# Shaping a minibinder against a CopG domain protein

A tryptophan on one of the target's helices is the landmark of this site, with a short strand and a loop rich in proline and basic residues nearby. The target is a ribbon-helix-helix CopG domain-containing protein from Bacillales, and the binder has 63 residues.

Target sequence: MKEQTFTSFEQYEEYLRNKMIYKAKRKGLEGEGLAEYLKKHENDAARIWKENDLQKWLEKDGYVTIAVWRDETGQRKIGRGRPKKPEGQKLKHSIHVRLDEEMFKKLNHFCQEKKVDVSEAIRILIHNL

Starting binder: MDLFDLKDGEEVESIEDGVKIILYREGDTFIAEFRYRDRDDNIIIWIFYDKNGEVIARILQIN

Folding the sequences together gives this model.
């Protein structure tokens, strides 16, 4: 099984959108046909995130692990096998920081733009270092 | 049967409200597996617990 972790809904949404573009192109869709296919699936990420309570996983763990479709280089494998326990993904550490007003405003704007809380925002920023 | 009463290697299965539930243990890791259909998707969720009942990992699979 191939697994991927996402640290925000936006990461998952982008991943799924790119997957839909790839699938549409393999079907030979372009122009209006491509646009219609993408519109049909435009809310799939939000639906999956909401119906499986993945926002709660993100708040508790700092990440969401989803078994994903393999990219263009990989054969579609799929076992019926059970995943092994993921190593090193449990959140073990906490920090406390003080911010000046300018830092605080920037952090809040980032949280609002990405639609995430502070803890999730910090994890995204660290992931992108 | 409670998940944390399982012996190493034991497995029990049940179905509740259209959700197949498989409880199993591998060493000191206890796992709850949920399988159900959502629209055209087959959903599988695994929740991994340590021996103290704390969640140490969660995985979603969409088929």
């Amino acid at each position: 099984m191939k697994e991927q972790t996402f640290t925000s809904f936006e990461q998952y949404e982008e991943y799924l959108r790119n997957k839909m573009i790839y699938k549409a192109k393999r079907k030979g869709l372009e122009g209006e046909g491509l646009a219609e296919y993408l519109k049909k699936h435009e809310n799939d990420a939000a639906r999956i995130w909401k119906e499986n309570d993945l926002q709660k996983w993100l708040e508790k763990d700092g990440y969401v692990t989803i078994a994903v479709w393999r990219d263009e280089t990989g054969q579609r494998k799929i076992g019926r096998g059970r995943p092994k326990k993921p190593e090193g993904q449990k959140l073990k550490h906490s920090i406390h920081v003080r911010l000046d007003e300018e830092m605080f405003k920037k952090l809040n704007h980032f949280c609002q733009e990405k639609k995430v809380d502070v803890s999730e925002a910090i994890r995204i920023l660290i992931h992108n270092l | 049967m409670d998940l944390f009463d399982l012996k190493d290697g034991e497995e029990v299965e049940s179905i509740e409200d259209g959700v197949k539930i498989i409880l199993y243990r591998e060493g000191d890791t206890f796992i709850a597996e949920f399988r159900y259909r959502d629209r055209d998707d087959n959903i599988i969720i695994w929740i991994f617990y340590d021996k103290n009942g704390e969640v140490i990992a969660r995985i979603l699979q969409i088929n």

All structures and effects on binding here are a model's predictions, plausible perhaps, but never measured. Each variant is compared with the parent sequence, the best design up to that point, and mutations are always in the binder.

## Leu60Ala

What happens if Leu60 shrinks to alanine? On the binder's fifth strand, it packs against target Asn52, Leu54, Trp57 and Ile66, while its backbone hydrogen-bonds to Thr65 and Ala67.

Predicted binding is about the same. The variant's pose is too uncertain to interpret, and leucine stays.

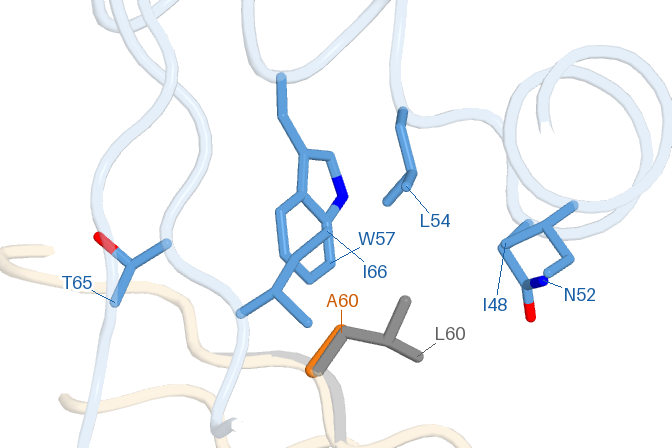
Leu60Ala near target Leu54, Trp57 and Ile66, with the old side chain gray, the new one orange and target residues blue. Dashes in these pictures mark polar contacts in a single prediction; the text goes by what most predictions agree on, which may be fewer bonds.

## Asp38Tyr

Is tyrosine a better choice than Asp38? This third-strand aspartate forms a salt bridge with target Arg47 but lies near the like-charged Glu51.

The mutation is predicted to leave binding much as it was. Tyrosine packs against Glu51, and losing both an attraction and a repulsion may even out.

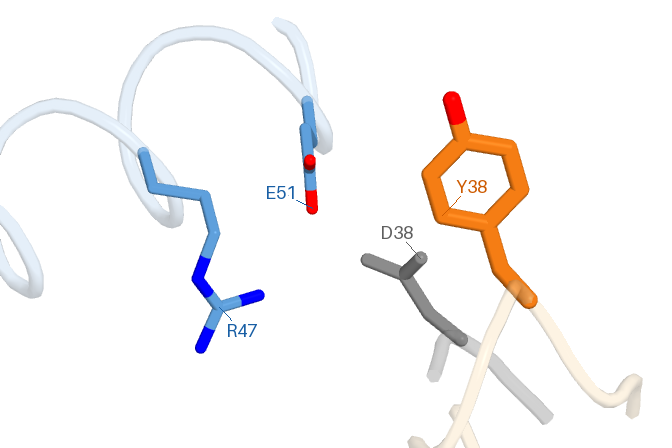
Asp38Tyr beside target Arg47 and Glu51.

## Ile56Trp

What would tryptophan do in place of Ile56, a fifth-strand residue resting against target Lys85 and Lys90?

No real change in binding is predicted. The ring only grazes target Tyr63 and Pro86, apparently finding no pocket to fill.

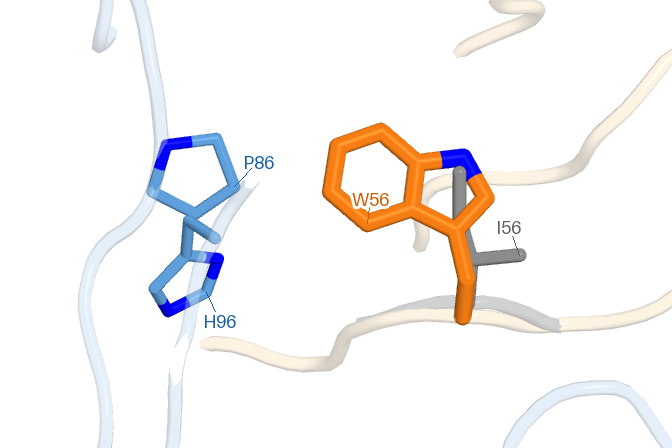
Ile56Trp with target Pro86 and His96, the old binder superimposed on the new pose.

## Leu60His

Can histidine stand in for Leu60 against target Leu54, Trp57 and Ile66?

This is predicted to weaken binding. No reliable pose emerges, so we can only suspect that a polar ring suits these greasy neighbours poorly.

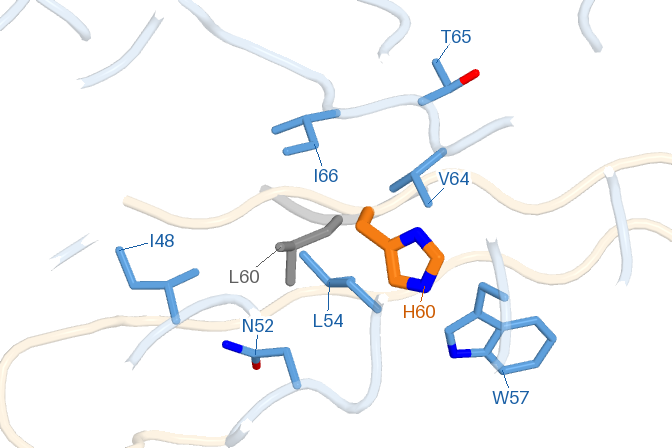
Leu60His near target Asn52, Leu54, Trp57 and Ile66.

## Ile59Phe

How does phenylalanine compare with Ile59, which packs from the fifth strand against target Thr65, Pro83 and Pro86?

The two are predicted to bind about equally. The ring keeps Thr65 and Pro83 and exchanges Pro86 for Glu3, seemingly an even trade.

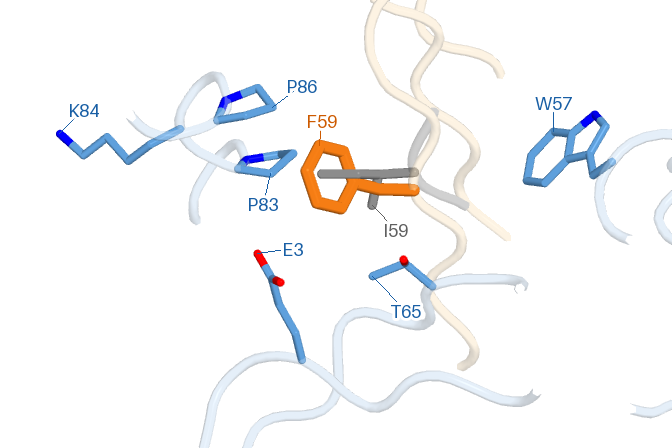
Ile59Phe among target Glu3, Thr65, Pro83 and Pro86.

## Asp41Phe

What if Asp41, a fourth-strand residue that merely brushes target Arg47, becomes phenylalanine?

The mutation is predicted to strengthen binding, and it enters the parent sequence. Phe41 packs against target Leu16, Lys19, Met20, Lys23, Asp44 and Ile48. The gain probably comes from covering this helical patch, where hydrophobic residues and the carbon stems of lysines suit a ring better than a carboxylate.

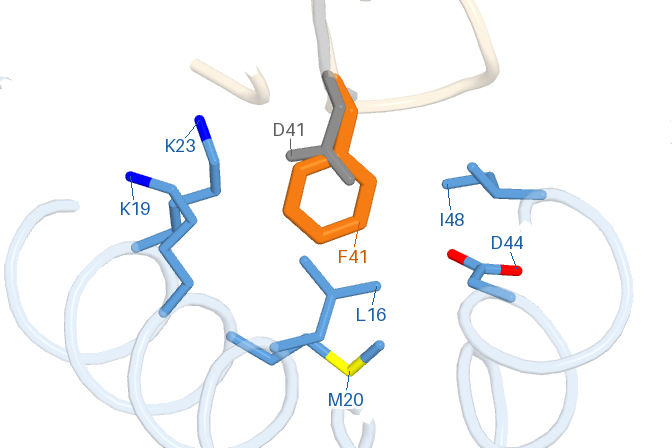
Asp41Phe with target Leu16, Met20, Lys23 and Ile48, the old binder superimposed on the new pose.

## Ala57Leu

Does leucine change anything at binder Ala57, which sits on the fifth strand against target Pro86?

Predicted binding hardly moves. Leucine touches target Gln89 instead, and binder Phe48 also loses Pro86, so the added bulk seems only to rearrange contacts.

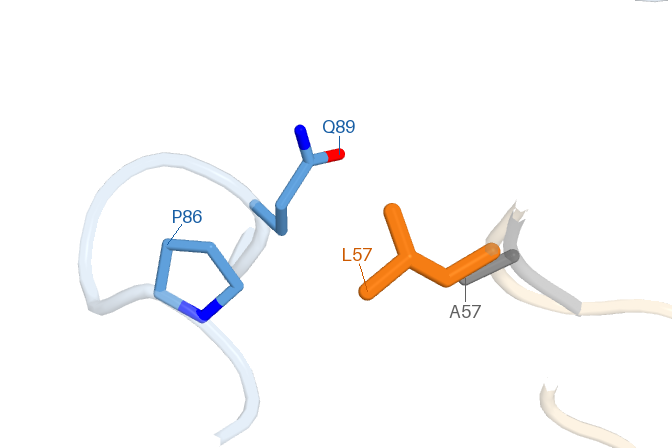
Ala57Leu beside target Pro86 and Gln89.

## Glu11Arg

What follows from turning Glu11 into arginine? This first-strand glutamate forms a salt bridge with target Arg82.

Binding is predicted to stay about level. Arg11 finds no lasting partner, and binder Glu33 loses its own bridge to Arg82. These ion pairs may contribute little, as is common where water competes for the charges.

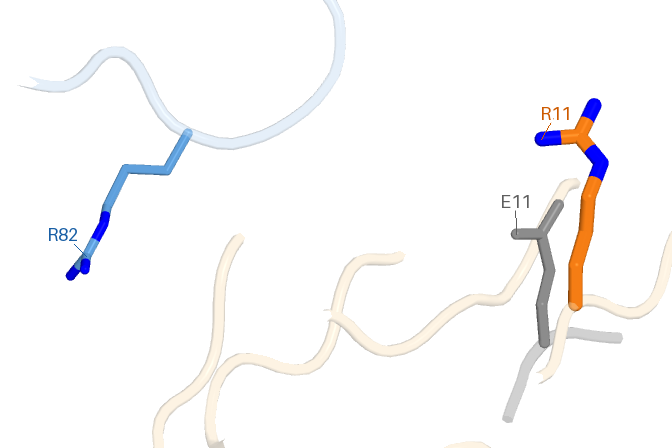
Glu11Arg beside target Arg82.

## Thr29Gly

How does glycine fare in place of Thr29, a third-strand residue that hydrogen-bonds to target Lys85 and packs against it?

The prediction is essentially unchanged. Glycine makes no stable contact with the target, which suggests that the threonine's contribution is small.

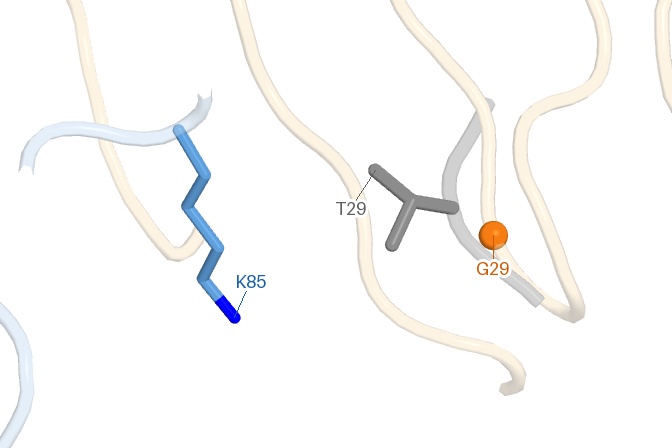
Thr29Gly beside target Lys85.

## Tyr36Lys

What does lysine do in place of Tyr36? From the third strand, the tyrosine both hydrogen-bonds to target Asn52 and packs against it.

Lysine is predicted to strengthen binding and is carried forward. It keeps the hydrogen bond without the packing, while binder Thr29 loses its hydrogen bond to target Lys85. The contacts do not explain the gain, though a flexible, positive side chain may suit the surface near target Glu51.

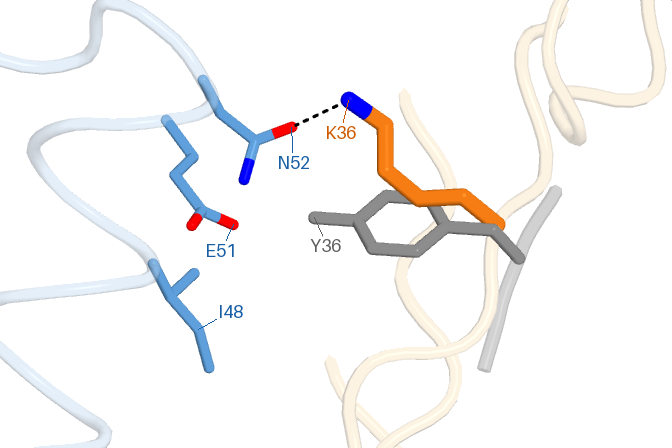
Tyr36Lys near target Ile48, Glu51 and Asn52.

## Leu60Ala

How does alanine at 60 behave in a parent sequence carrying Phe41 and Lys36? Here Leu60 packs against target Leu54, Trp57 and Ile66.

This time the mutation is predicted to strengthen binding, and it is kept. Alanine retains the Trp57 contact and the backbone hydrogen bonds to target Thr65 and Ala67, while binder Ile62 regains a contact with target Ile48. A small side chain may let the strand settle more comfortably. Since the same mutation was neutral earlier, any such benefit appears to depend on the rest of the binder.

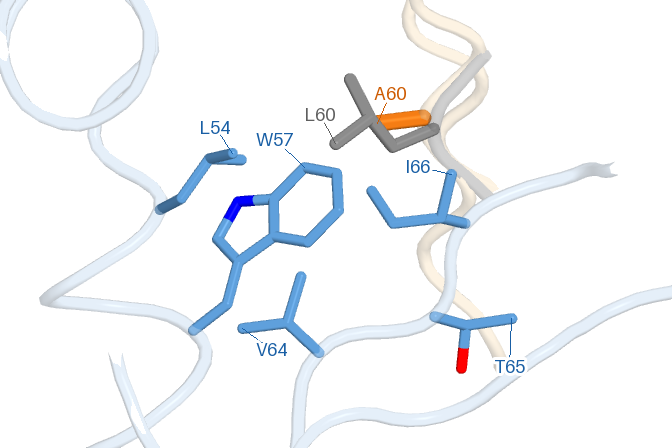
Leu60Ala near target Leu54, Trp57, Thr65 and Ile66.

## Ala57Lys

What about lysine at binder Ala57, whose methyl group still rests on target Pro86?

Stronger binding is predicted, so Lys57 joins the parent sequence. It keeps Pro86, forms a salt bridge with target Glu3 and hydrogen-bonds to the backbone of target Lys84. Binder Ile59 also picks up target Glu3 and Ile66. Leucine brought no gain here in an earlier background, which points to the charged tip as the likely advantage.

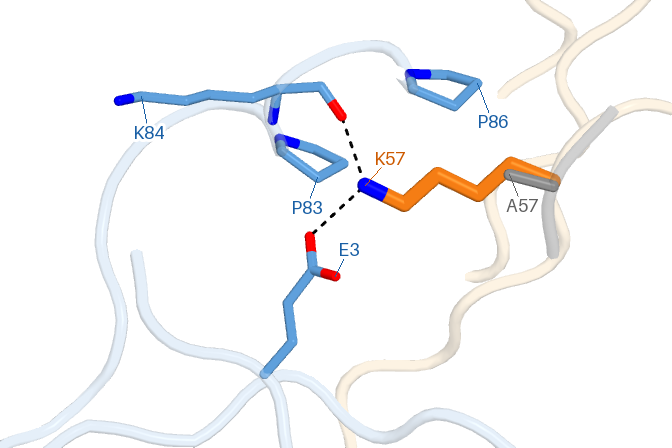
Ala57Lys among target Glu3, Lys84 and Pro86.

## Ile56Thr

Does it matter if Ile56, now packed against target Pro86, becomes the smaller, polar threonine?

It is predicted to make little difference. Threonine scarcely reaches Pro86, and with tryptophan also neutral, this position looks peripheral.

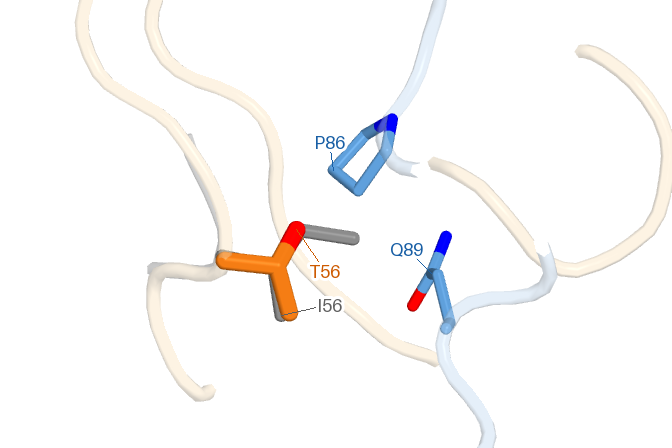
Ile56Thr near target Pro86 and Gln89.

## Glu11Gln

What is the effect of glutamine at Glu11, which still pairs with target Arg82?

Predicted binding holds steady. A hydrogen bond replaces the salt bridge, and as with arginine, the charge here seems to matter little.

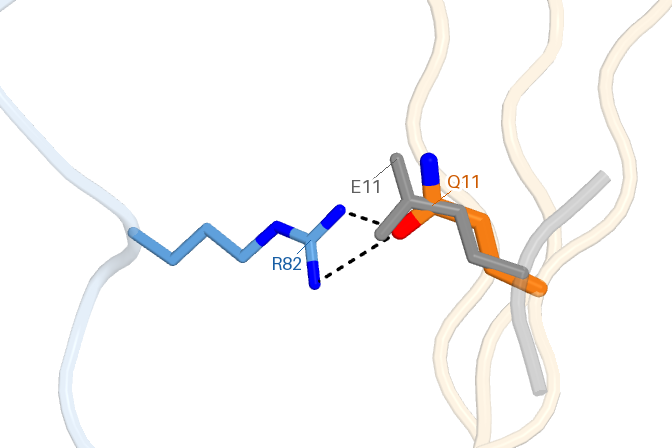
Glu11Gln beside target Arg82.

## Lys36Tyr

What if Lys36, hydrogen-bonded to target Asn52, returns to tyrosine in the present parent sequence?

The reversal is predicted to weaken binding, so lysine stays. Tyrosine keeps the hydrogen bond and adds packing on Asn52, while binder Ile59 loses target Ile66. Lysine is thus favored in both backgrounds, though the contacts give no clear reason.

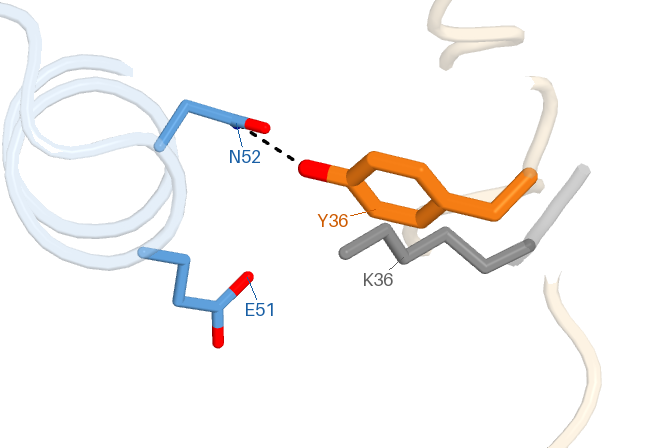
Lys36Tyr beside target Glu51 and Asn52.

## Ile45Arg

How does arginine compare with Ile45, which packs from the fourth strand against target Trp57?

Weaker binding is predicted, and isoleucine remains. Arginine touches target Trp57 and Asn52 and forms a salt bridge with Asp53, but binder Asp40 and Phe41 lose target Lys23, and binder Ile59 loses Ile66. Accommodating the long side chain may shift the binder at a cost the new bridge cannot repay.

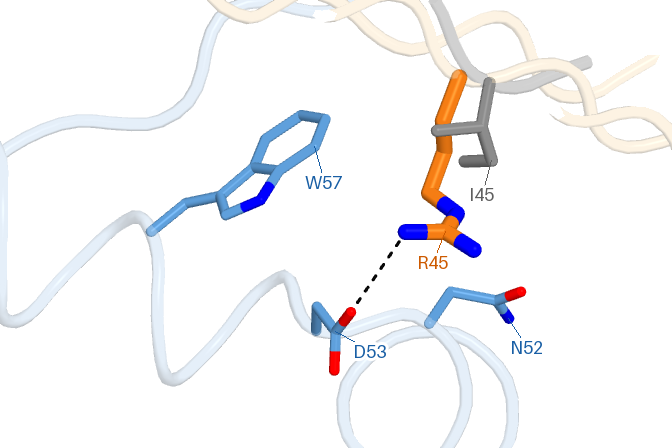
Ile45Arg among target Asn52, Asp53 and Trp57.

## Asp41Phe/Tyr36Lys/Leu60Ala/Ala57Lys

The best design carries these four mutations. It is predicted to bind far more strongly than the starting binder, and its interface is modelled with confidence.

Final binder: MDLFDLKDGEEVESIEDGVKIILYREGDTFIAEFRKRDRDFNIIIWIFYDKNGEVIKRIAQIN

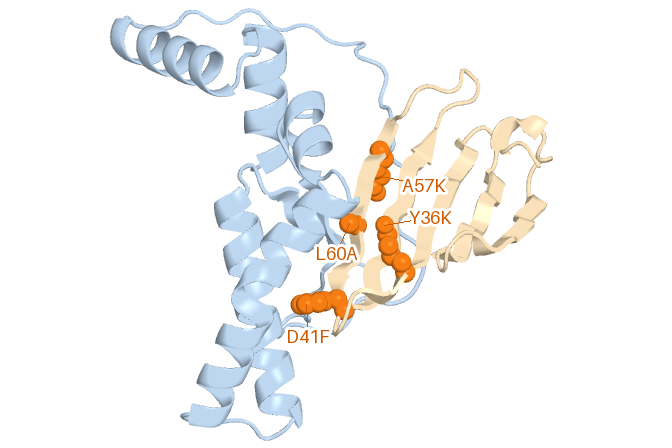
The final complex, with the target pale blue, the binder pale orange and the side chains that differ from the start as orange spheres.

So what does this target want? The predictions favor an aromatic ring at binder position 41, covering target Leu16, Met20 and Ile48, with binder Ile62 on the same patch. They favor a fifth strand paired through its backbone with target Thr65 and Ala67, with alanine at 60 once Phe41 and Lys36 are present. Binder Ile45 and Arg58 rest against target Trp57, while binder Trp46, Phe48 and Ile59 cover Pro83 in the target's loop.

Lysine is preferred at binder position 57, where it reaches target Glu3, and at 36, beside target Asn52. Binder positions 11, 29, 38 and 56 appear tolerant of the changes tried. The predictions argue against histidine at 60, tyrosine at 36 and arginine at 45, and they give no advantage to extra hydrophobic bulk at 56, 57 or 59.